Biochemist: The target is a PTS EIIB type-3 domain-containing protein from Lacticaseibacillus, with this sequence: MSKILLMCAGGMSTSILAKRMQQASKDLGREDVIVARPAADTRNRLLNEKPDVLLIGPQIRFMLSQIQSAAEGFDLPITVMPNHDYGTMNGEAIMALAIKLMTEPKNA

The starting design is an 87-residue minibinder: SSFEEKLKKESSFSKELRDILIKNRDELIKVFKEILKSKGLEKIFSSLDAGIFFALKAYLVFGKKEPKTKEEVIKALEKTLERIKNQ

Predicted structure:
Amino acid sequence: MSKILLMCAGGMSTSILAKRMQQASKDLGREDVIVARPAADTRNRLLNEKPDVLLIGPQIRFMLSQIQSAAEGFDLPITVMPNHDYGTMNGEAIMALAIKLMTEPKNA
Amino acid sequence: SSFEEKLKKESSFSKELRDILIKNRDELIKVFKEILKSKGLEKIFSSLDAGIFFALKAYLVFGKKEPKTKEEVIKALEKTLERIKNQ
């Protein structure tokens, strides 16, 4: 079981994407938890949620440096979701991105 | 079989695609495993059956059309895994 945190600008698209990723996790025989949150109060959210990977919505790419700074000290992969996969709400593609990041060597 | 039971639940696949997958199951599993290995993605999928359905579902979103032959299914799997590799 892994926890995947989505930080986005908000709206219905993020909720739909999270639901599609949850289904993709189940289809793979996994029990991952996908949580979508507004991009606010990053450090407190990381302390409370303790995710295994953080995926950033493409609309808030400009916040990436701030988010990475707030996440300092968490051994946490952080990336921006590809615009095409986010815009089409491709839960399988974004779930694959999350799994790849969680399974890559972190400090090799 | 578990493959056929899971496949029946894939509402996004046409009957034609389901028939191709059933007929060619063993070859598609072998080829999928080889593609995963060649791209360094062996760890992403614990079940090759589930991995094939997953990759095809992702392809149906970003691809232009549903694969209609065994060869087109293999190509769709390769394209999906290449996208995952390059992310």

Where do they meet?

Structural biologist: On a mostly helical target surface, where Leu28, Ala96 and Ile99 offer nonpolar contacts alongside the acidic Asp27, Asp85 and Glu92, the polar Asn90 and the basic Lys100. The binder approaches with its third and fourth helices and nearby loops. Every structure and every effect on binding here comes from computation, not from experiment.

Biochemist: What happens with the first substitution, F62E?

Structural biologist: The modelled interface improves greatly. Phe62, in a binder loop, only grazes the target's His84 and Asn90. Glu62 lies near the target's Asp85, and neighbouring negative charges hardly explain a gain. Elsewhere, binder Phe54 picks up a contact with target Ala24, so a small shift in seating may contribute. This variant becomes the baseline.

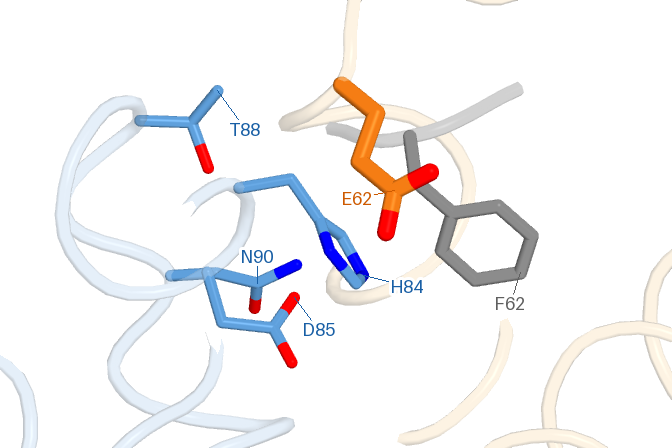
F62E is shown near target His84, Asp85, Thr88 and Asn90, with the old side chain gray, the new one orange and target residues blue. In every panel, a dashed line is a polar contact in that particular model; some don't hold up in repeat predictions, and the text doesn't count them.

Biochemist: What about E62K/K85R/Q87N on top of that?

Structural biologist: The modelled interface improves, and all three substitutions are carried forward. Binder Lys62 has no stable partner on the target, but the like-charge pairing with target Asp85 is gone. At the binder's C-terminus, Arg85 and Asn87 keep their predecessors' backbone hydrogen bonds to target Lys100, although Gln87's contact with target Pro82 is lost. Relief of repulsion is a plausible cause, but no single substitution can take the credit.

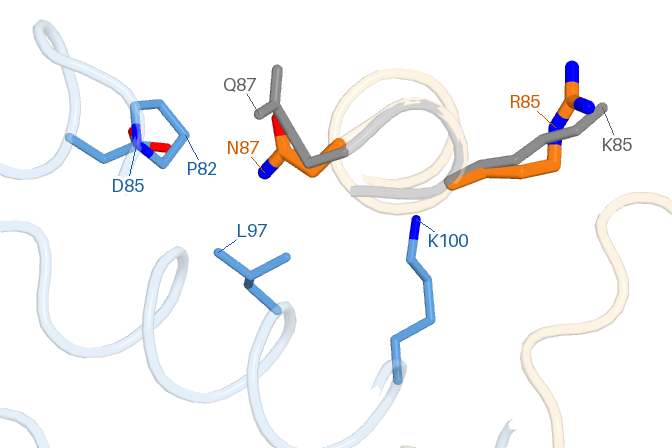
Q87N and K85R are shown with target Pro82, Asp85, Leu97 and Lys100.

Biochemist: How does A58Q fare, in the binder's third helix?

Structural biologist: The modelled interface deteriorates sharply. Ala58 makes a backbone hydrogen bond to target Asn90, and with glutamine the binder can no longer be placed reliably. That leaves no new contacts to inspect, though a polar amide may be costly to accommodate here. The baseline stands.

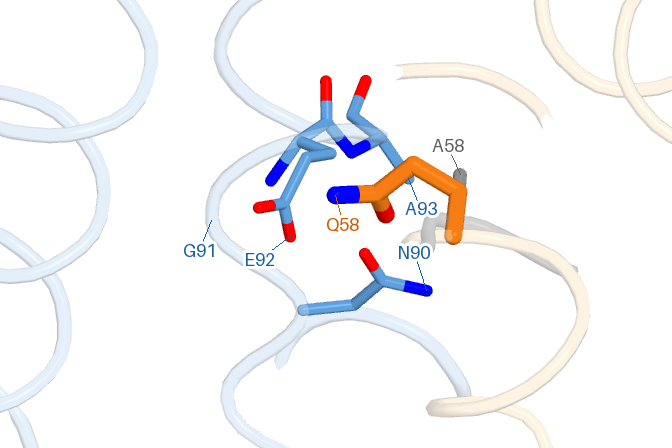
A58Q is laid onto the earlier design's pose beside target Asn90, Gly91, Glu92 and Ala93.

Biochemist: And K57N, one position earlier?

Structural biologist: There is a large deterioration in the modelled interface. Binder Lys57 forms salt bridges with the target's Asp27 and Glu92 and also rests against Glu92. The asparagine variant has no dependable docking arrangement. Being short and neutral, asparagine presumably can neither span those carboxylates nor balance their charge, so lysine stays.

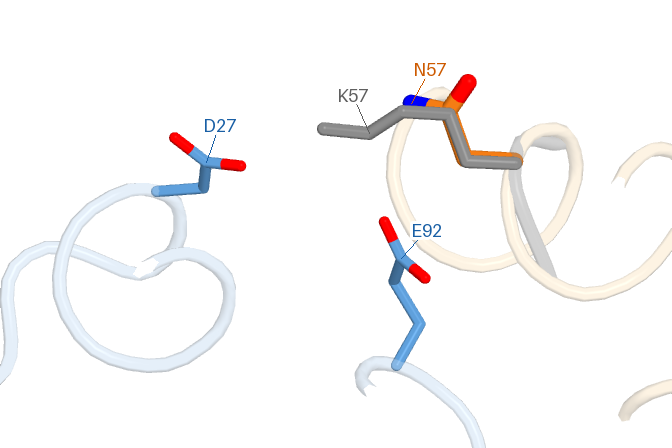
K57N is shown with target Asp27 and Glu92.

Biochemist: What does K43E do, in a binder loop?

Structural biologist: It makes the modelled interface deteriorate severely and is dropped. Lys43 only brushes the target's Ile99 and Thr103, yet with glutamate the binder's position becomes uncertain. Such faint contacts don't explain the loss. Reversing a charge near a fairly acidic site could matter at longer range, but that is conjecture.

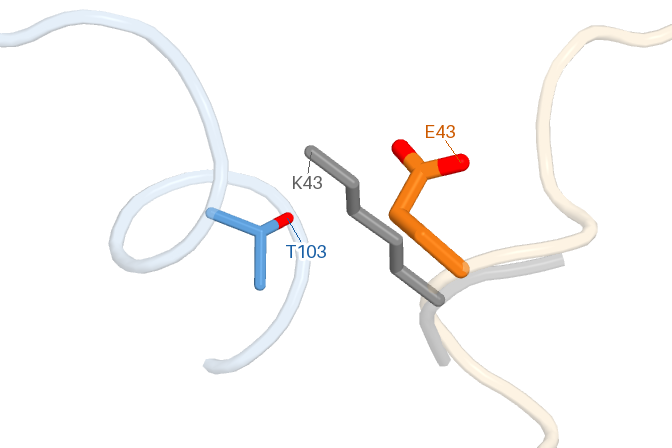
K43E is overlaid on the earlier design's pose with target Thr103.

Biochemist: How does the combination F54R/K57H/I84T turn out?

Structural biologist: The modelled interface deteriorates greatly, with no trustworthy placement of the binder. In the baseline, binder Phe54 nestles against target Ala24, Leu28, Glu92 and Ala96, while binder Lys57 bridges the two acids. Binder Ile84 lies against target Ala96 and has a backbone hydrogen bond to target Lys100. The variant makes two hydrophobic side chains charged or polar and swaps lysine for a shorter, mostly neutral histidine. Any of these could hurt, and none is kept.

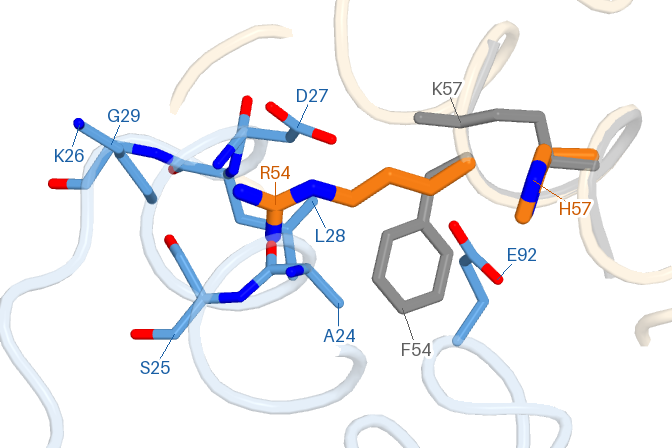
F54R and K57H are laid onto the earlier design's pose near target Ala24 through Gly29 and Glu92.

Biochemist: What comes of R83K, in the fourth helix?

Structural biologist: The modelled interface deteriorates. Binder Arg83 makes both a salt bridge with target Asp85 and a hydrogen bond to target His84, whereas Lys83 keeps only the salt bridge. Arginine's broad guanidinium group can serve neighbouring partners more readily than lysine's single amine, which suggests that geometry matters here as well as charge. The baseline retains arginine.

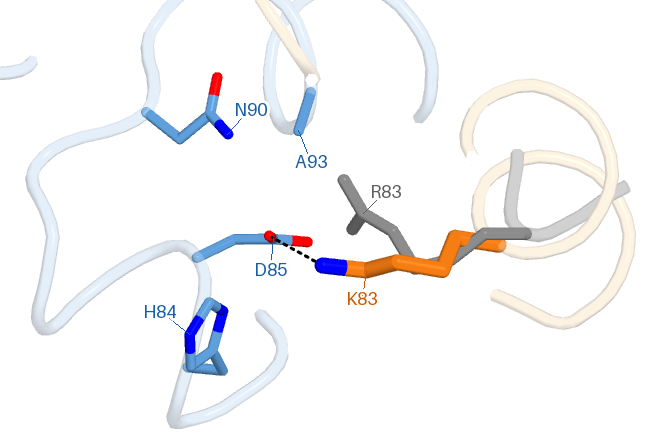
R83K is shown among target His84, Asp85, Asn90 and Ala93.

Biochemist: What is the result for I44W/A50Y/F54K?

Structural biologist: A steep deterioration of the modelled interface, so the baseline is unchanged. The binder's loop residue Ile44 leans on target Ile99 and Lys100, its Ala50 skims target Asp27 and Leu28, and its Phe54 covers the largely nonpolar patch around target Leu28 and Ala96. The variant yields no convincing complex. The two bulky rings may crowd the interface, or lysine may be a poor substitute for the phenyl ring, but their effects can't be separated.

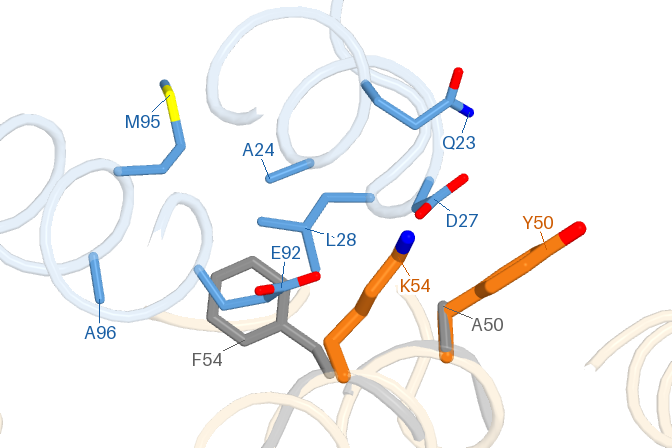
F54K and A50Y are overlaid on the earlier design's pose, with target residues including Ala24, Asp27, Leu28, Glu92 and Ala96.

Biochemist: And I84N by itself?

Structural biologist: The modelled interface deteriorates heavily. Binder Ile84 has its contact with target Ala96 and its backbone hydrogen bond to target Lys100, while the asparagine variant can't be positioned with any certainty. A backbone bond need not depend on the side chain, so the likelier loss is hydrophobic packing against alanine's methyl group, or support for the binder's own helix. Isoleucine remains.

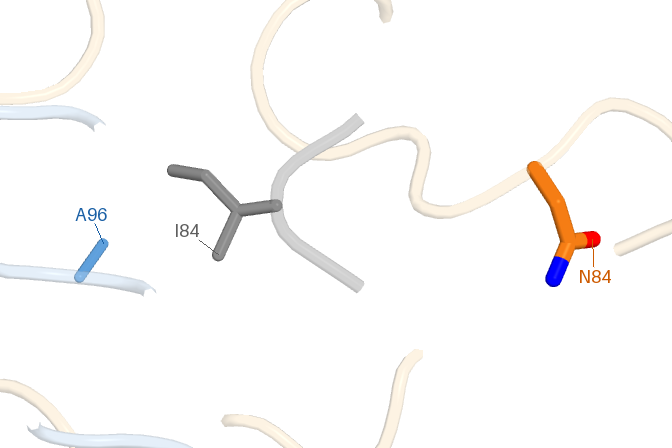
I84N is laid onto the earlier design's pose next to target Ala96.

Biochemist: What happens with A58M?

Structural biologist: The modelled interface improves by a wide margin. Binder Met58 keeps the backbone hydrogen bond to target Asn90 and adds packing against target Glu92 and Ala93. Binder Asn87 also gains a contact with target Leu97. Methionine seems to fill space that alanine leaves empty, and since the similarly sized glutamine does so poorly, its nonpolar character probably matters as well as its reach. This is the new baseline.

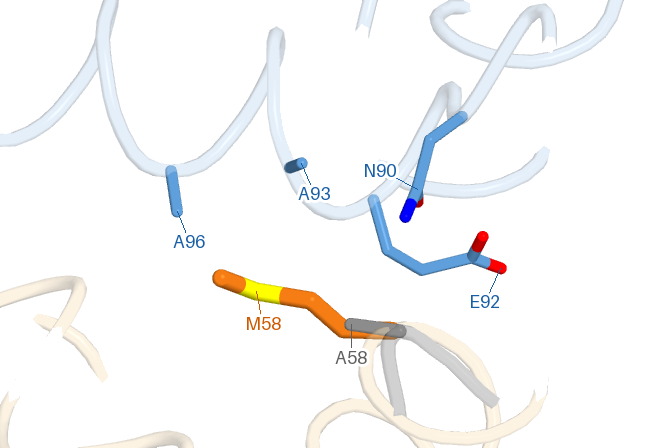
A58M is shown with target Asn90, Glu92, Ala93 and Ala96.

Biochemist: How about A50I, in the same helix?

Structural biologist: Here the modelled interface deteriorates markedly. Binder Ala50 has only glancing contact with target Asp27 and Leu28. Ile50 does settle against Leu28, but binder Phe54 loses its contact with target Ala24. The branched side chain may act as a wedge, gaining a local contact while disturbing a more useful fit nearby. Alanine is kept.

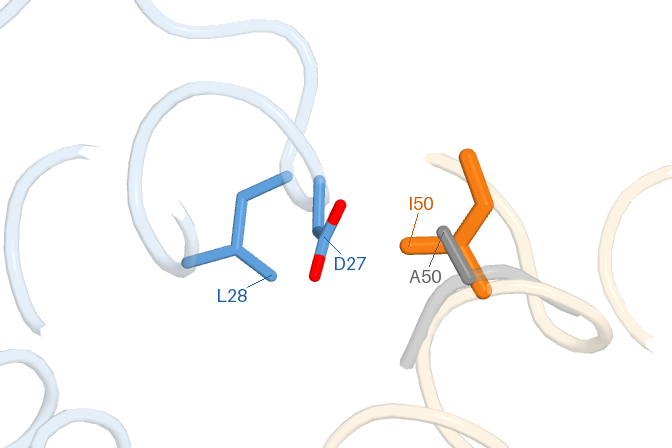
A50I is shown beside target Asp27 and Leu28.

Biochemist: What does M58Y give?

Structural biologist: A major deterioration in the modelled interface. Binder Met58 fits against target Glu92 and Ala93 while bonding to Asn90, but tyrosine leaves the binding arrangement unresolved. Its rigid ring and hydroxyl may be too bulky or too polar for this space. Taken with alanine and glutamine, that points to a flexible, nonpolar side chain of moderate size, and methionine stays.

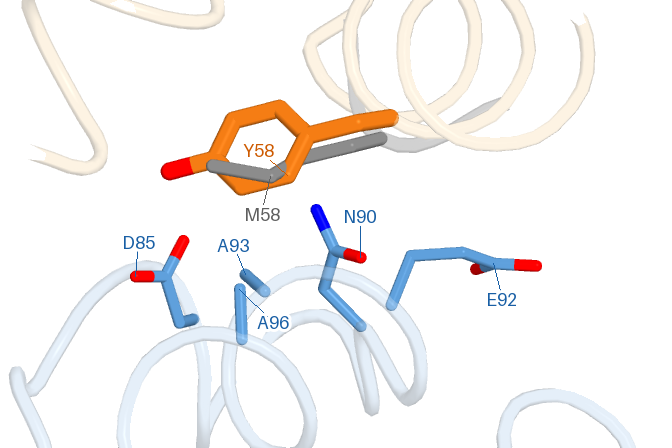
M58Y is shown among target Asp85, Asn90, Glu92, Ala93 and Ala96.

Biochemist: And K57E?

Structural biologist: The modelled interface deteriorates drastically, and no reliable complex emerges. Glutamate puts a negative charge where binder Lys57 pairs with target Asp27 and Glu92, probably turning attraction into repulsion. Neutral asparagine also does badly, so losing the long, positive side chain appears damaging enough by itself. The baseline keeps Lys57.

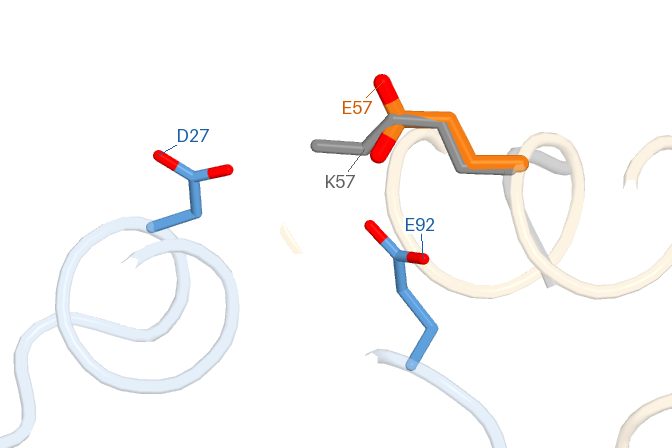
K57E is overlaid on the earlier design's pose with target Asp27 and Glu92.

Biochemist: How does R83N compare with the baseline?

Structural biologist: The modelled interface deteriorates greatly, and the substitution is discarded. Binder Arg83 engages target His84 and Asp85, whereas with asparagine the prediction settles on no clear placement. The series suggests an order: arginine supplies both interactions, lysine preserves the salt bridge at a smaller cost, and asparagine lacks the charge and probably the reach.

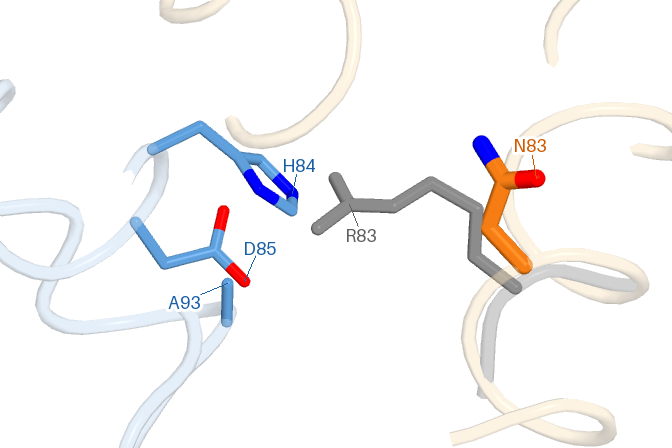
R83N is shown with target His84, Asp85 and Ala93.

Biochemist: What about R85E, further along that binder helix?

Structural biologist: The modelled interface is essentially unchanged. Binder Arg85 and Glu85 both make a backbone hydrogen bond to target Lys100. An interaction through the main chain can survive a charge reversal, which likely explains the tolerance. It also hints that K85R contributes little to the earlier triple substitution. With no gain, Arg85 stays.

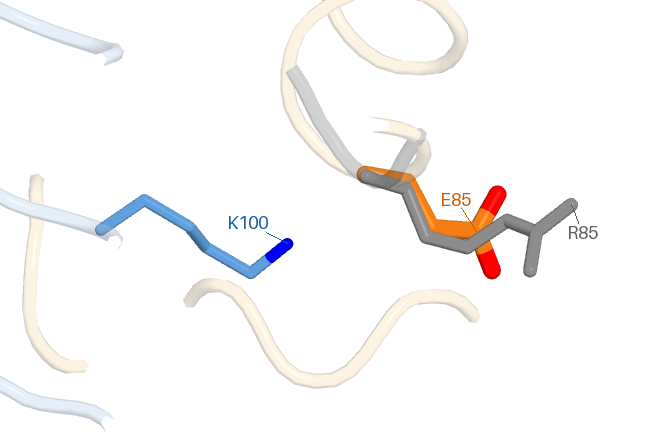
R85E is shown beside target Lys100.

Biochemist: And what does I84A do?

Structural biologist: The modelled interface deteriorates sharply. Binder Ile84 contacts target Ala96 and Lys100, but with alanine the binder has no well-defined position. Alanine is nonpolar and favors helices, so the asparagine result probably reflects more than polarity or helix disruption. The position appears to need hydrophobic bulk, and isoleucine is retained.

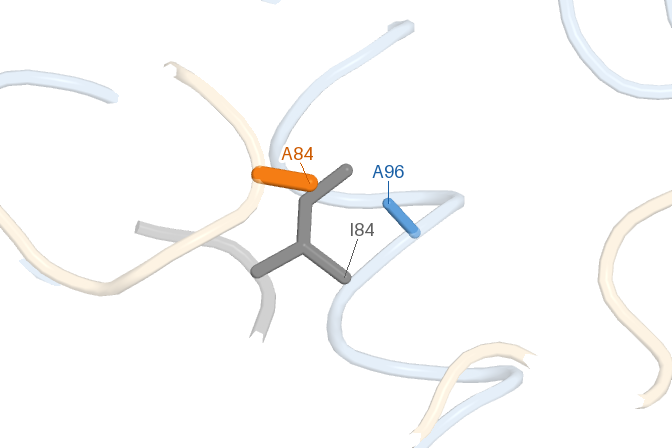
I84A is shown next to target Ala96.

Biochemist: Which design comes out best overall?

Structural biologist: The baseline established by A58M, which carries A58M/F62K/K85R/Q87N relative to the start. Its modelled interface is greatly improved and confidently predicted. Its sequence is: SSFEEKLKKESSFSKELRDILIKNRDELIKVFKEILKSKGLEKIFSSLDAGIFFALKMYLVKGKKEPKTKEEVIKALEKTLERIRNN

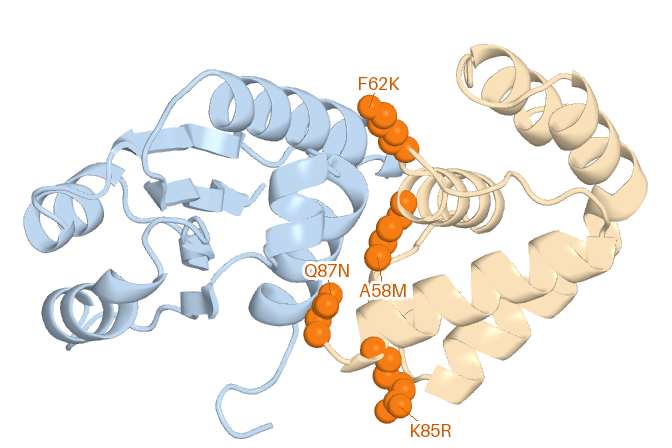
The whole final complex is shown with the target pale blue, the binder pale orange and the side chains that differ from the start as orange spheres.

Biochemist: So what does this target want from a binder?

Structural biologist: The predictions favor a hydrophobic centre flanked by long, positive side chains. Binder Met58 supplies flexible packing against target Glu92 and Ala93, and binder Ile84 supplies bulk over target Ala96. Binder Phe54 covers the patch around target Ala24 and Leu28, though its importance is inferred from contacts and combined substitutions only. For the target's acids, the preference is for binder Lys57 at Asp27 and Glu92, and binder Arg83 at Asp85, where it also reaches target His84.

At the binder's edges, the predictions favor keeping Ala50 small, retaining Lys43 and replacing Phe62 with a polar residue, while position 85 accepts either charge. They disfavor shortening the side chain and losing the positive charge at 57 or 83, shrinking Ile84 or making it polar, and putting an amide or a bulky aromatic ring at 58.